Our target is BGO01_10970, a bacterial protein of the UPF0102 family, possibly represented here by a single domain. Its site combines a helix near the N terminus with a hairpin of strands near the C terminus. The binder is an antibody Fv, numbered sequentially along each chain. Every structure and binding effect here comes from computation, not experiment.

Here is the target: MSRRPGTDAEDQAARYLTQLGYTLVTRRFKAQKGEIDLVALDGDTLVFVEVKERLTGFSPEEAVGSRKVSRLISASQEYINKMEEYSRAVRFDVIAIDRDGLRHHIGSIEP

And here is the starting design, our first incumbent: VH: EVQLVESGGGLVQPGGSLRLSCAASGFTFRRIFIHWVRQAPGKGLEWVASIYPKKGVGSYADSVKGRFTISADTSKNTAYLQMNSLRAEDTAVYYCARDTTYDGGTIEFNGGLDYWGQGTLVTVSS VL: DIQMTQSPSSLSASVGDRVTITCRASQSSFFYYAWYQQKPGKAPKLLIYSASKLASGVPSRFSGSRSGTDFTLTISSLQPEDFATYYCQQSLLPYGWTFGQGTKVEIK

Modelled complex:
């Protein structure tokens, strides 16, 4: 196993979002019940981003959408309260990165 | 059907300016990265610039930074390459190409430029 | 800077031959790799993306593979229409793009 330049999936996702014109606000926000990989602005919309390094986008637990989704939503509520971001539209995105490509699932999680 | 059509090439003197257009159809233009790739006569392919049209954020090869500007008009489904301070080494056929698919909810990048225009020739000569 | 070194620069082969073209990346990394075919006077055509996946409409005699920093395009049985120049390409999406220098394939 070797370390490679530019292979940190969160770094690649952050660069991708910047190229889309998003403003990166926070990385790896730690909440009591979970963690948010990236927080960004798409214009006035506050976007909470989950980054998956491998396309295990076939994970039965994640496909049925349970514990990780619940933790992301909880962490986002804590972020909103802490940063007093009550007036923005909110969106949850998933970015999956592997050797086959990058897939950006826009608004893929509904609270 | 996906189409990309370049225009705006021609003969220009060193130090001059030229604006290329890439008219796109058959896909969701505002959510697909557009690239300019050039090929000097008898030479290989060289990436020049990329844009995500919805936000107008461009990226550039070092050889053109500060001289070229990529932009997009999503109302016209057209990307542009403004080329300033042109040099003889900028002489090339300029292609536009796209690198993503979009299905209304997912943007997918796989490292391939799947559709290309036929190119437009830029000649920089005194 | 990451460079792609493509070899050979040209080759001659007979119809039916197995042809292999190699690109070597200057670093082993989590990059995306593609192969293109270009015929004289035409735009490039995508053959292989993600190192090994065949693009739509591309004949199955074309294949791609990766071993470490080596990325290989193989034509299992060369056809007369395969006379072209081939380019490898790597990218770190969405901002780093590099093409190899090209390989001209001539059919004898």
């Amino acid at each position: 196993m070797s370390r490679r330049p530019g292979t940190d999936a969160e770094d690649q996702a952050a660069r991708y979002l910047t190229q889309l014109g998003y403003t990166l606000v926070t990385r790896r926000f730690k909440a009591q019940k979970g963690e948010i990989d990236l927080v960004a602005l798409d214009g006035d919309t506050l976007v909470f981003v989950e980054v998956k390094e491998r396309l295990t986008g076939f994970s039965p637990e994640e496909a049925v959408g349970s514990r990780k989704v619940s933790r992301l939503i909880s962490a986002s509520q804590e972020y909103i309260n802490k940063m007093e971001e009550y007036s923005r539209a909110v969106r949850f995105d998933v970015i999956a990165i592997d050797r086959d490509g990058l897939r950006h699932h826009i608004g893929s999680i509904e609270p | 059907e996906v189409q990309l059509v370049e225009s705006g090439g021609g003969l220009v003197q060193p130090g001059g300016s030229l604006r290329l257009s890439c008219a796109a159809s058959g896909f969701t233009f505002r959510r697909i990265f557009i690239h300019w790739v050039r090929q000097a006569p008898g030479k290989g392919l060289e990436w020049v610039a990329s844009i995500y049209p919805k936000k107008g954020v461009g990226s550039y090869a070092d050889s053109v930074k500060g001289r070229f500007t990529i932009s997009a008009d999503t109302s016209k489904n057209t990307a542009y390459l403004q080329m300033n301070s042109l040099r003889a080494e900028d002489t090339a056929v300029y292609y536009c190409a796209r690198d993503t698919t979009y299905d209304g909810g997912t943007i997918e990048f796989n490292g391939g430029l799947d559709y290309w225009g036929q190119g437009t020739l830029v000649t920089v000569s005194s | 800077d990451i460079q792609m070194t493509q070899s050979p620069s040209s080759l001659s082969a007979s119809v039916g031959d197995r042809v292999t073209i190699t690109c070597r990346a200057s670093q082993s990394s989590f990059f995306y790799y593609a192969w293109y075919q270009q015929k004289p006077g035409k735009a490039p055509k995508l053959l292989i993306y993600s190192a090994s996946k065949l693009a739509s409409g591309v004949p199955s005699r074309f294949s791609g593979s990766r071993s470490g920093t080596d990325f290989t395009l193989t034509i299992s049985s060369l056809q007369p229409e395969d006379f072209a120049t081939y380019y490898c390409q790597q990218s770190l999406l969405p901002y780093g793009w590099t093409f190899g220098q090209g390989t001209k394939v001539e059919i004898k």

Initially, heavy CDR3 pairs backbone to backbone with the target's Leu102, His104 and Ile106. Light CDR1 and CDR2 meet the hairpin's turn, Asp98 to Gly101, while both chains contact the helix.

Light p.Ser29Ile, compared with the incumbent, produces much looser predicted binding. Ser29 has no consistent target contact, and the mutant cannot be placed reliably, so contacts offer no explanation. Perhaps the branched side chain distorts light CDR1.

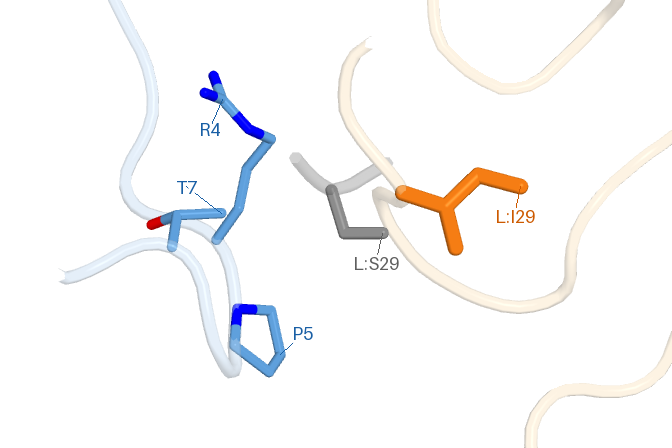
Light p.Ser29Ile is overlaid on the earlier pose near target Arg4, Pro5 and Thr7, with the old side chain gray, the new orange and the target blue. These views use one predicted model apiece and draw its polar contacts as dashes; the description keeps to bonds found in a majority of the models.

With heavy p.Gly105Tyr + p.Glu108Asp, predicted binding weakens sharply. In the incumbent, Gly105 hydrogen-bonds through its backbone to target Ile106, and Glu108 rests against target Arg103. The mutant's placement is uncertain. Added bulk might disturb the strand pairing, or the shorter acid might fall short; we cannot separate them.

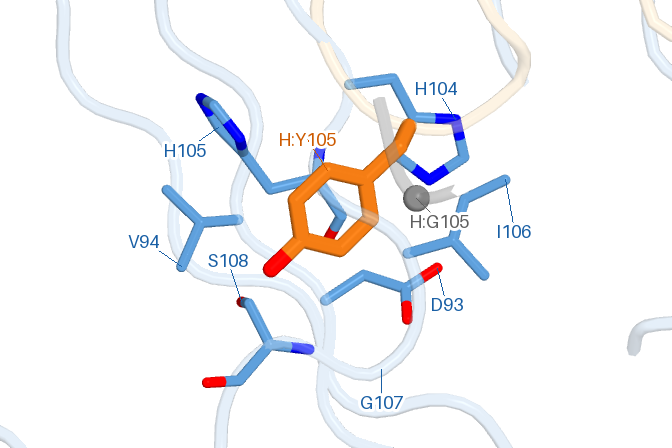
Heavy p.Gly105Tyr is overlaid on the earlier pose near target His104, His105 and Ile106.

Next we assess heavy p.Phe109Met + light p.Gln27Asp, and the mutant is predicted to bind far less strongly. Phe109 lies against target Tyr16 and Leu102 and pairs with the latter's backbone, while Gln27 has no regular partner. No dependable complex emerges. Losing the ring is a plausible cause, though neither mutation is tested alone.

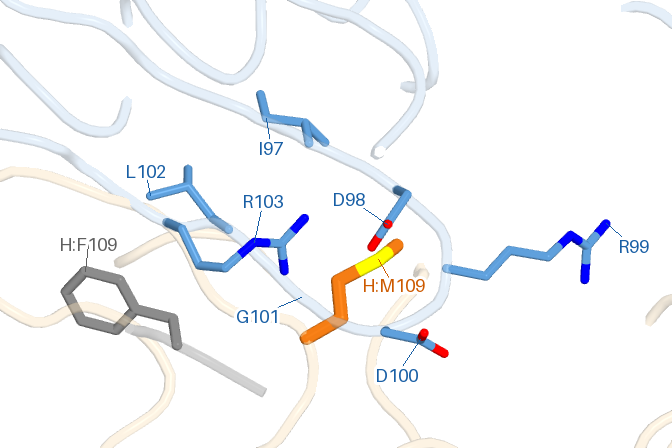
Heavy p.Phe109Met is overlaid on the earlier pose beside target Gly101, Leu102 and Arg103.

When light p.Tyr32Glu is introduced, the modelled complex is much weaker. Tyr32 covers the target's turn and hydrogen-bonds to the backbone of Asp98 and Gly101. The mutant finds no convincing position, probably because glutamate removes that broad ring and brings negative charge toward target Asp98 and Asp100.

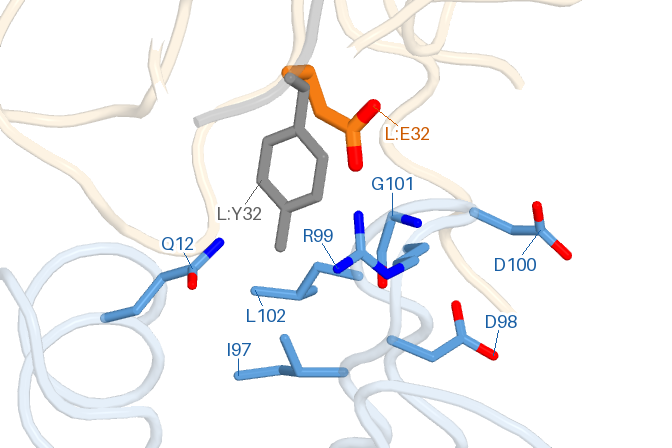
Light p.Tyr32Glu is shown with target Asp98, Arg99, Asp100 and Gly101.

Heavy p.Asn110Thr is predicted to render the binder more potent, and this mutant becomes the incumbent. Asparagine brushes target Asp100 and Gly101; threonine brushes only Asp100. That hardly explains a gain, although a beta-branched residue may steady the extended stretch of CDR3 next door.

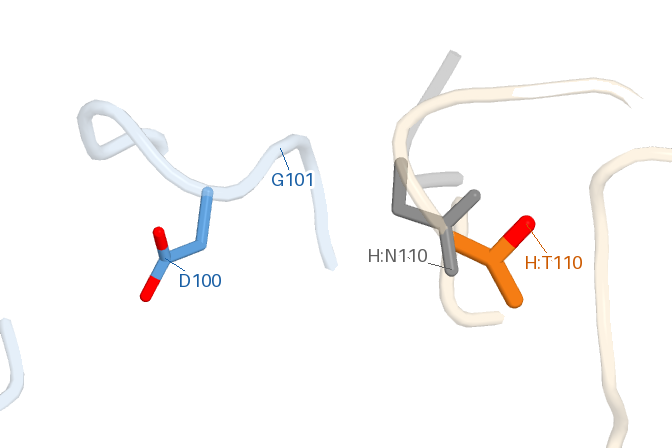
Heavy p.Asn110Thr is shown with target Asp100 and Gly101.

Under heavy p.Gly56Phe, computed affinity goes down steeply. This CDR2 glycine grazes target Gln19, Leu20 and Gly21 at the helix's end. Phenylalanine keeps no lasting contact, and heavy Phe33 loses target Tyr16, suggesting that the ring shifts the fit.

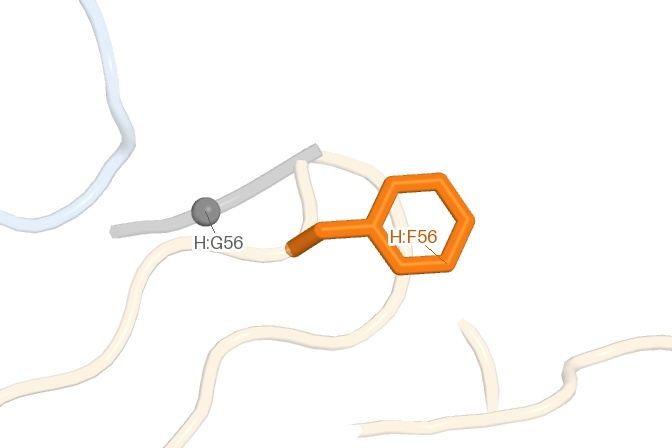
Heavy p.Gly56Phe is shown with the old binder overlaid on the new pose and no target residue close enough to draw.

Heavy p.Ile107Arg produces far looser predicted binding than the incumbent. Ile107 pairs with the backbone of target His104 and nestles against target Ile106. With arginine, the pose is unreliable; a long, charged side chain presumably suits this hydrophobic spot poorly.

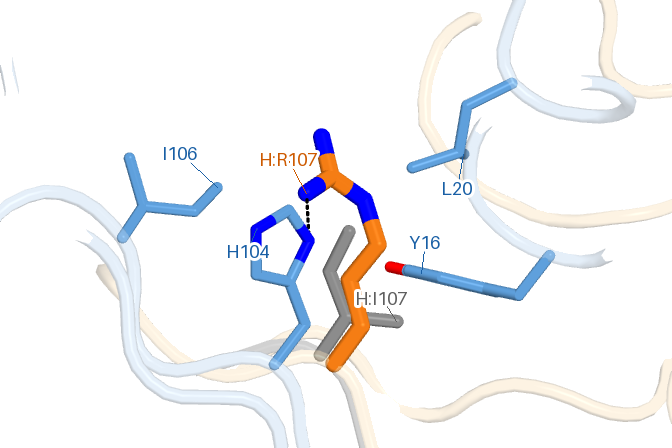
Heavy p.Ile107Arg is shown with target Tyr16, Leu20, His104 and Ile106.

With heavy p.Gly56Ser, predicted binding weakens, though less than with phenylalanine. Again the light touch on the helix's end disappears, and heavy Phe33 leaves target Tyr16. New packing of light Phe30 against target Asp8 and Ala9 does not compensate. Since even serine costs something, the loop may need glycine's tiny size or backbone freedom.

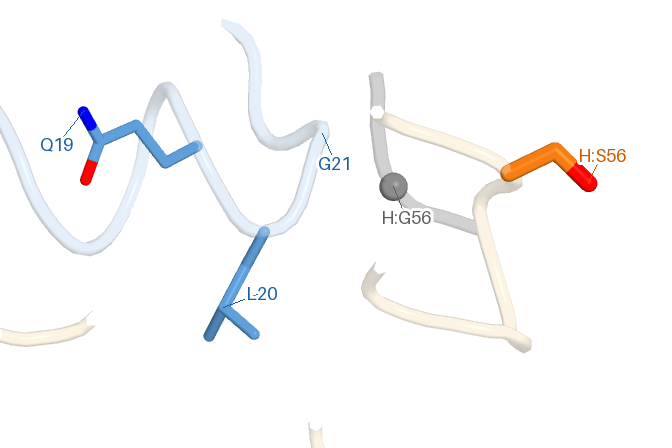
Heavy p.Gly56Ser is shown with target Gln19, Leu20 and Gly21.

The heavy p.Ser59Asn mutant is expected to bind far less strongly than the incumbent. Both residues merely skim target Gln19, but heavy Phe33 loses target Tyr16, and light Leu92 loses target Arg15. The larger amide may nudge both chains out of position along the helix.

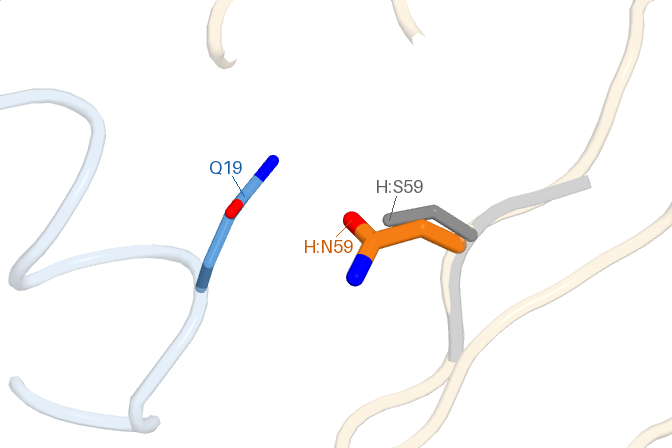
Heavy p.Ser59Asn is shown with target Gln19.

When heavy p.Tyr52Phe is introduced, the predicted complex is weaker. Either ring sits against target Leu20. The hydroxyl seems to matter, but the contacts do not tell us why.

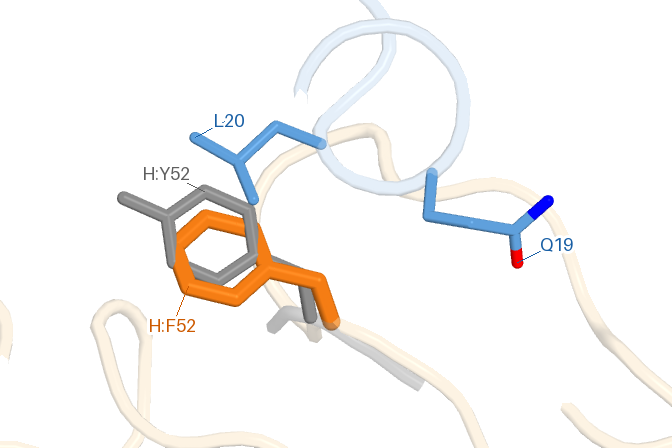
Heavy p.Tyr52Phe is shown with target Gln19 and Leu20.

Light p.Ser29Gly + p.Ser50Asp is predicted to render the binder much less potent, and its placement is doubtful. In the incumbent, Ser29 just reaches target Arg4 and Thr7, and Ser50 hydrogen-bonds to the backbone of target Arg99. Aspartate could be repelled by target Asp100, but the glycine may share responsibility.

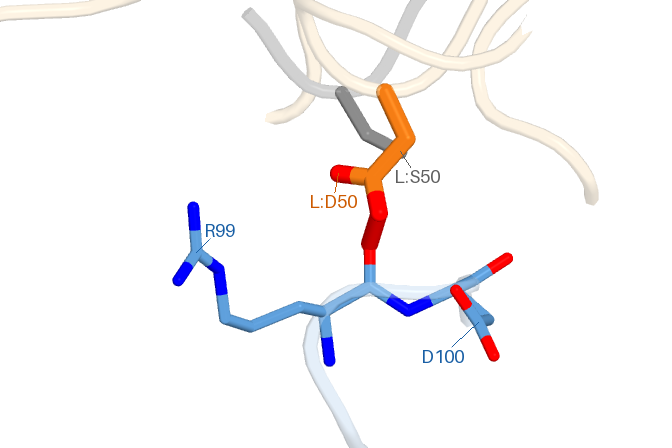
Light p.Ser50Asp is shown with target Arg99 and Asp100.

Under heavy p.Tyr102Asp, predicted affinity falls a long way. The tyrosine's glancing contact with target Ile106 vanishes, as does heavy Phe33's packing on target Tyr16, while light Tyr95 gains a hydrogen bond to target Gln19. Such a large cost at a marginal contact suggests that the ring supports CDR3 itself.

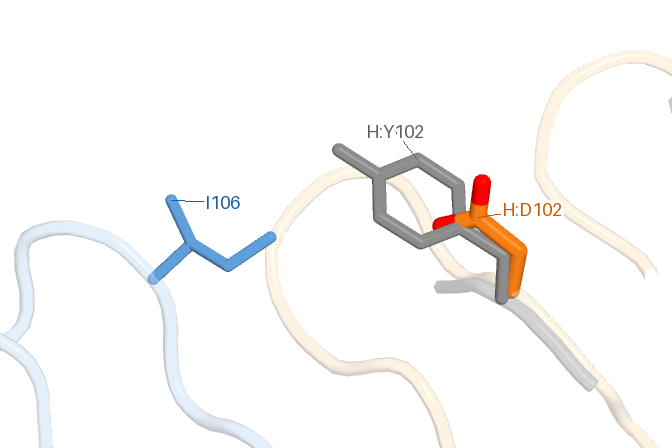
Heavy p.Tyr102Asp is shown with target Ile106.

Heavy p.Phe29Leu + p.Lys55Ser produces tighter predicted binding, and we carry both mutations forward. Heavy position 29 has no stable target contact either way. Lys55 only grazes target Leu20, Gly21 and Gly43, whereas serine hydrogen-bonds to Leu20's backbone, and heavy Val57 now settles against Gly21. A short hydroxyl plausibly suits the helix's end, but the credit belongs to the pair.

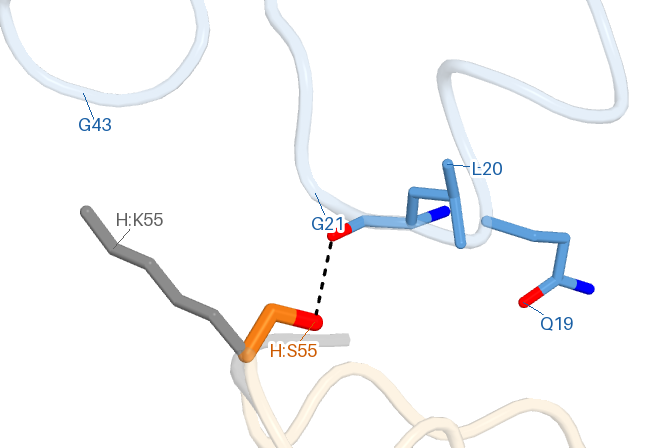
Heavy p.Lys55Ser is shown with target Gln19, Leu20, Gly21 and Gly43.

With heavy p.Phe33Met + light p.Pro94Val, modelled binding weakens. Phe33 presses against target Gln19 and Leu20, while methionine scarcely reaches Leu20. Valine keeps proline's contacts with target Tyr16 and Gln19. Light Leu93 gains target Leu102, but heavy Arg31 approaches the like-charged target Arg91. Lost ring packing, lost proline rigidity and repulsion could each contribute.

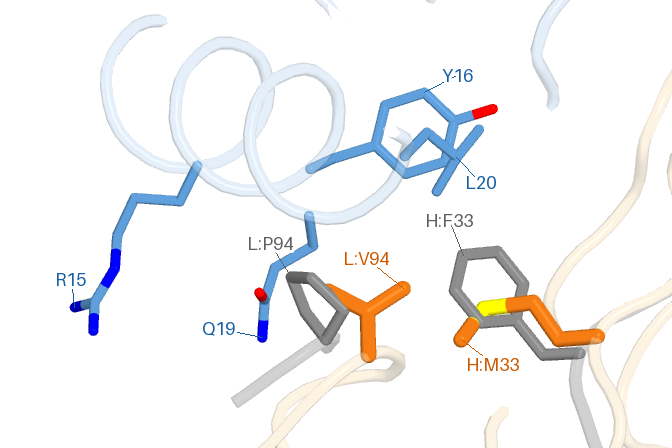
Heavy p.Phe33Met + light p.Pro94Val is shown with target Arg15, Tyr16, Gln19 and Leu20.

For heavy p.Thr106Asn, the prediction is a mutant that binds much less strongly. Both residues touch and hydrogen-bond to target His105, although heavy Val57 loses target Gly21. That leaves the size of the drop unexplained; threonine's preference for a strand conformation may matter.

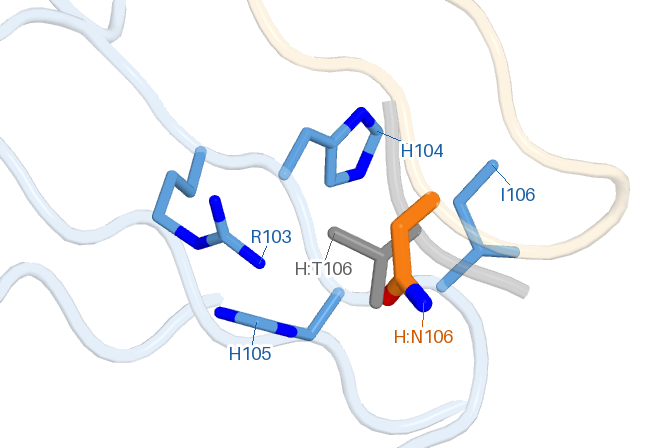
Heavy p.Thr106Asn is shown with target Arg103, His104, His105 and Ile106.

When light p.Tyr95Gly is introduced, the predicted complex is tighter, and the mutation stays. Tyrosine's packing and hydrogen bond with target Arg15 disappear, and glycine supplies no contact of its own. Heavy Phe109 and light Pro94 also leave target Tyr16, and heavy Ser59 loses a hydrogen bond to target Gln19. In exchange, light Leu93 meets Arg15, light Leu92's backbone bonds to target Gln12, and light Phe30 reaches target Leu55. Removing the ring may let the light chain reseat.

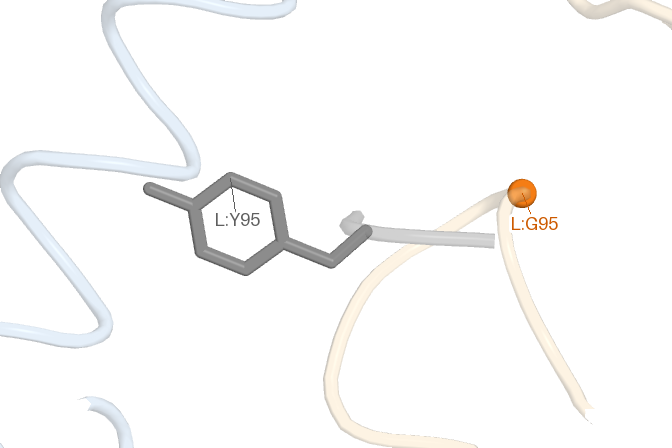
Light p.Tyr95Gly is shown with the old binder overlaid on the new pose and no target residue near enough to draw.

That mutant is our overall best, with a confidently modelled interface and far stronger predicted binding than the start. It carries heavy p.Phe29Leu + p.Lys55Ser + p.Asn110Thr and light p.Tyr95Gly.

Its sequence is: VH: EVQLVESGGGLVQPGGSLRLSCAASGFTLRRIFIHWVRQAPGKGLEWVASIYPKSGVGSYADSVKGRFTISADTSKNTAYLQMNSLRAEDTAVYYCARDTTYDGGTIEFTGGLDYWGQGTLVTVSS VL: DIQMTQSPSSLSASVGDRVTITCRASQSSFFYYAWYQQKPGKAPKLLIYSASKLASGVPSRFSGSRSGTDFTLTISSLQPEDFATYYCQQSLLPGGWTFGQGTKVEIK

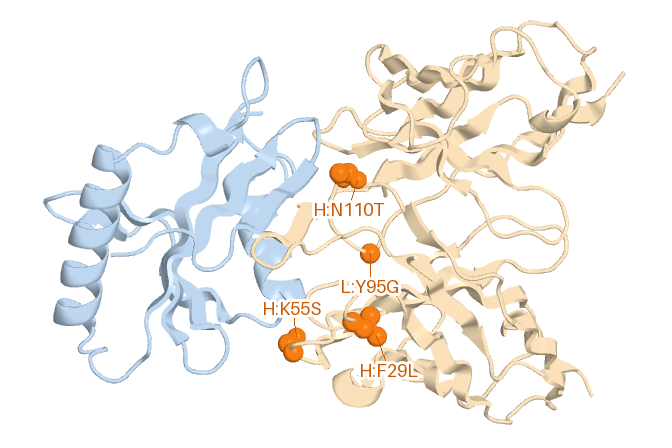
The whole final complex shows the target in pale blue, the binder in pale orange and the changed side chains as orange spheres.

So what does this target want? The predictions favor a heavy CDR3 strand paired with target Leu102, His104 and Ile106, with threonine at heavy 106 and 110 and hydrophobic isoleucine at 107. Heavy Gly105 and Phe109 look worth keeping, though each was changed only alongside another mutation. At the target's acidic turn, the models favor aromatic light Tyr32, accompanied by neutral light Ser50 and by light Lys53, which forms a salt bridge to Asp100.

Around the target's Leu20, they favor rings at heavy 33 and 52, the latter with its hydroxyl, and small residues at heavy 55, 56 and 59, while heavy Lys54 pairs with target Asp42. Along the helix, light Leu92, Leu93 and Pro94 carry the contact, with glycine preferred to tyrosine at light 95.

Finally, the predictions argue against acids facing the turn, charge in the hydrophobic spot at heavy 107, added bulk at the helix's end, and treating light Ser29 or heavy Tyr102 as dispensable just because they touch so little.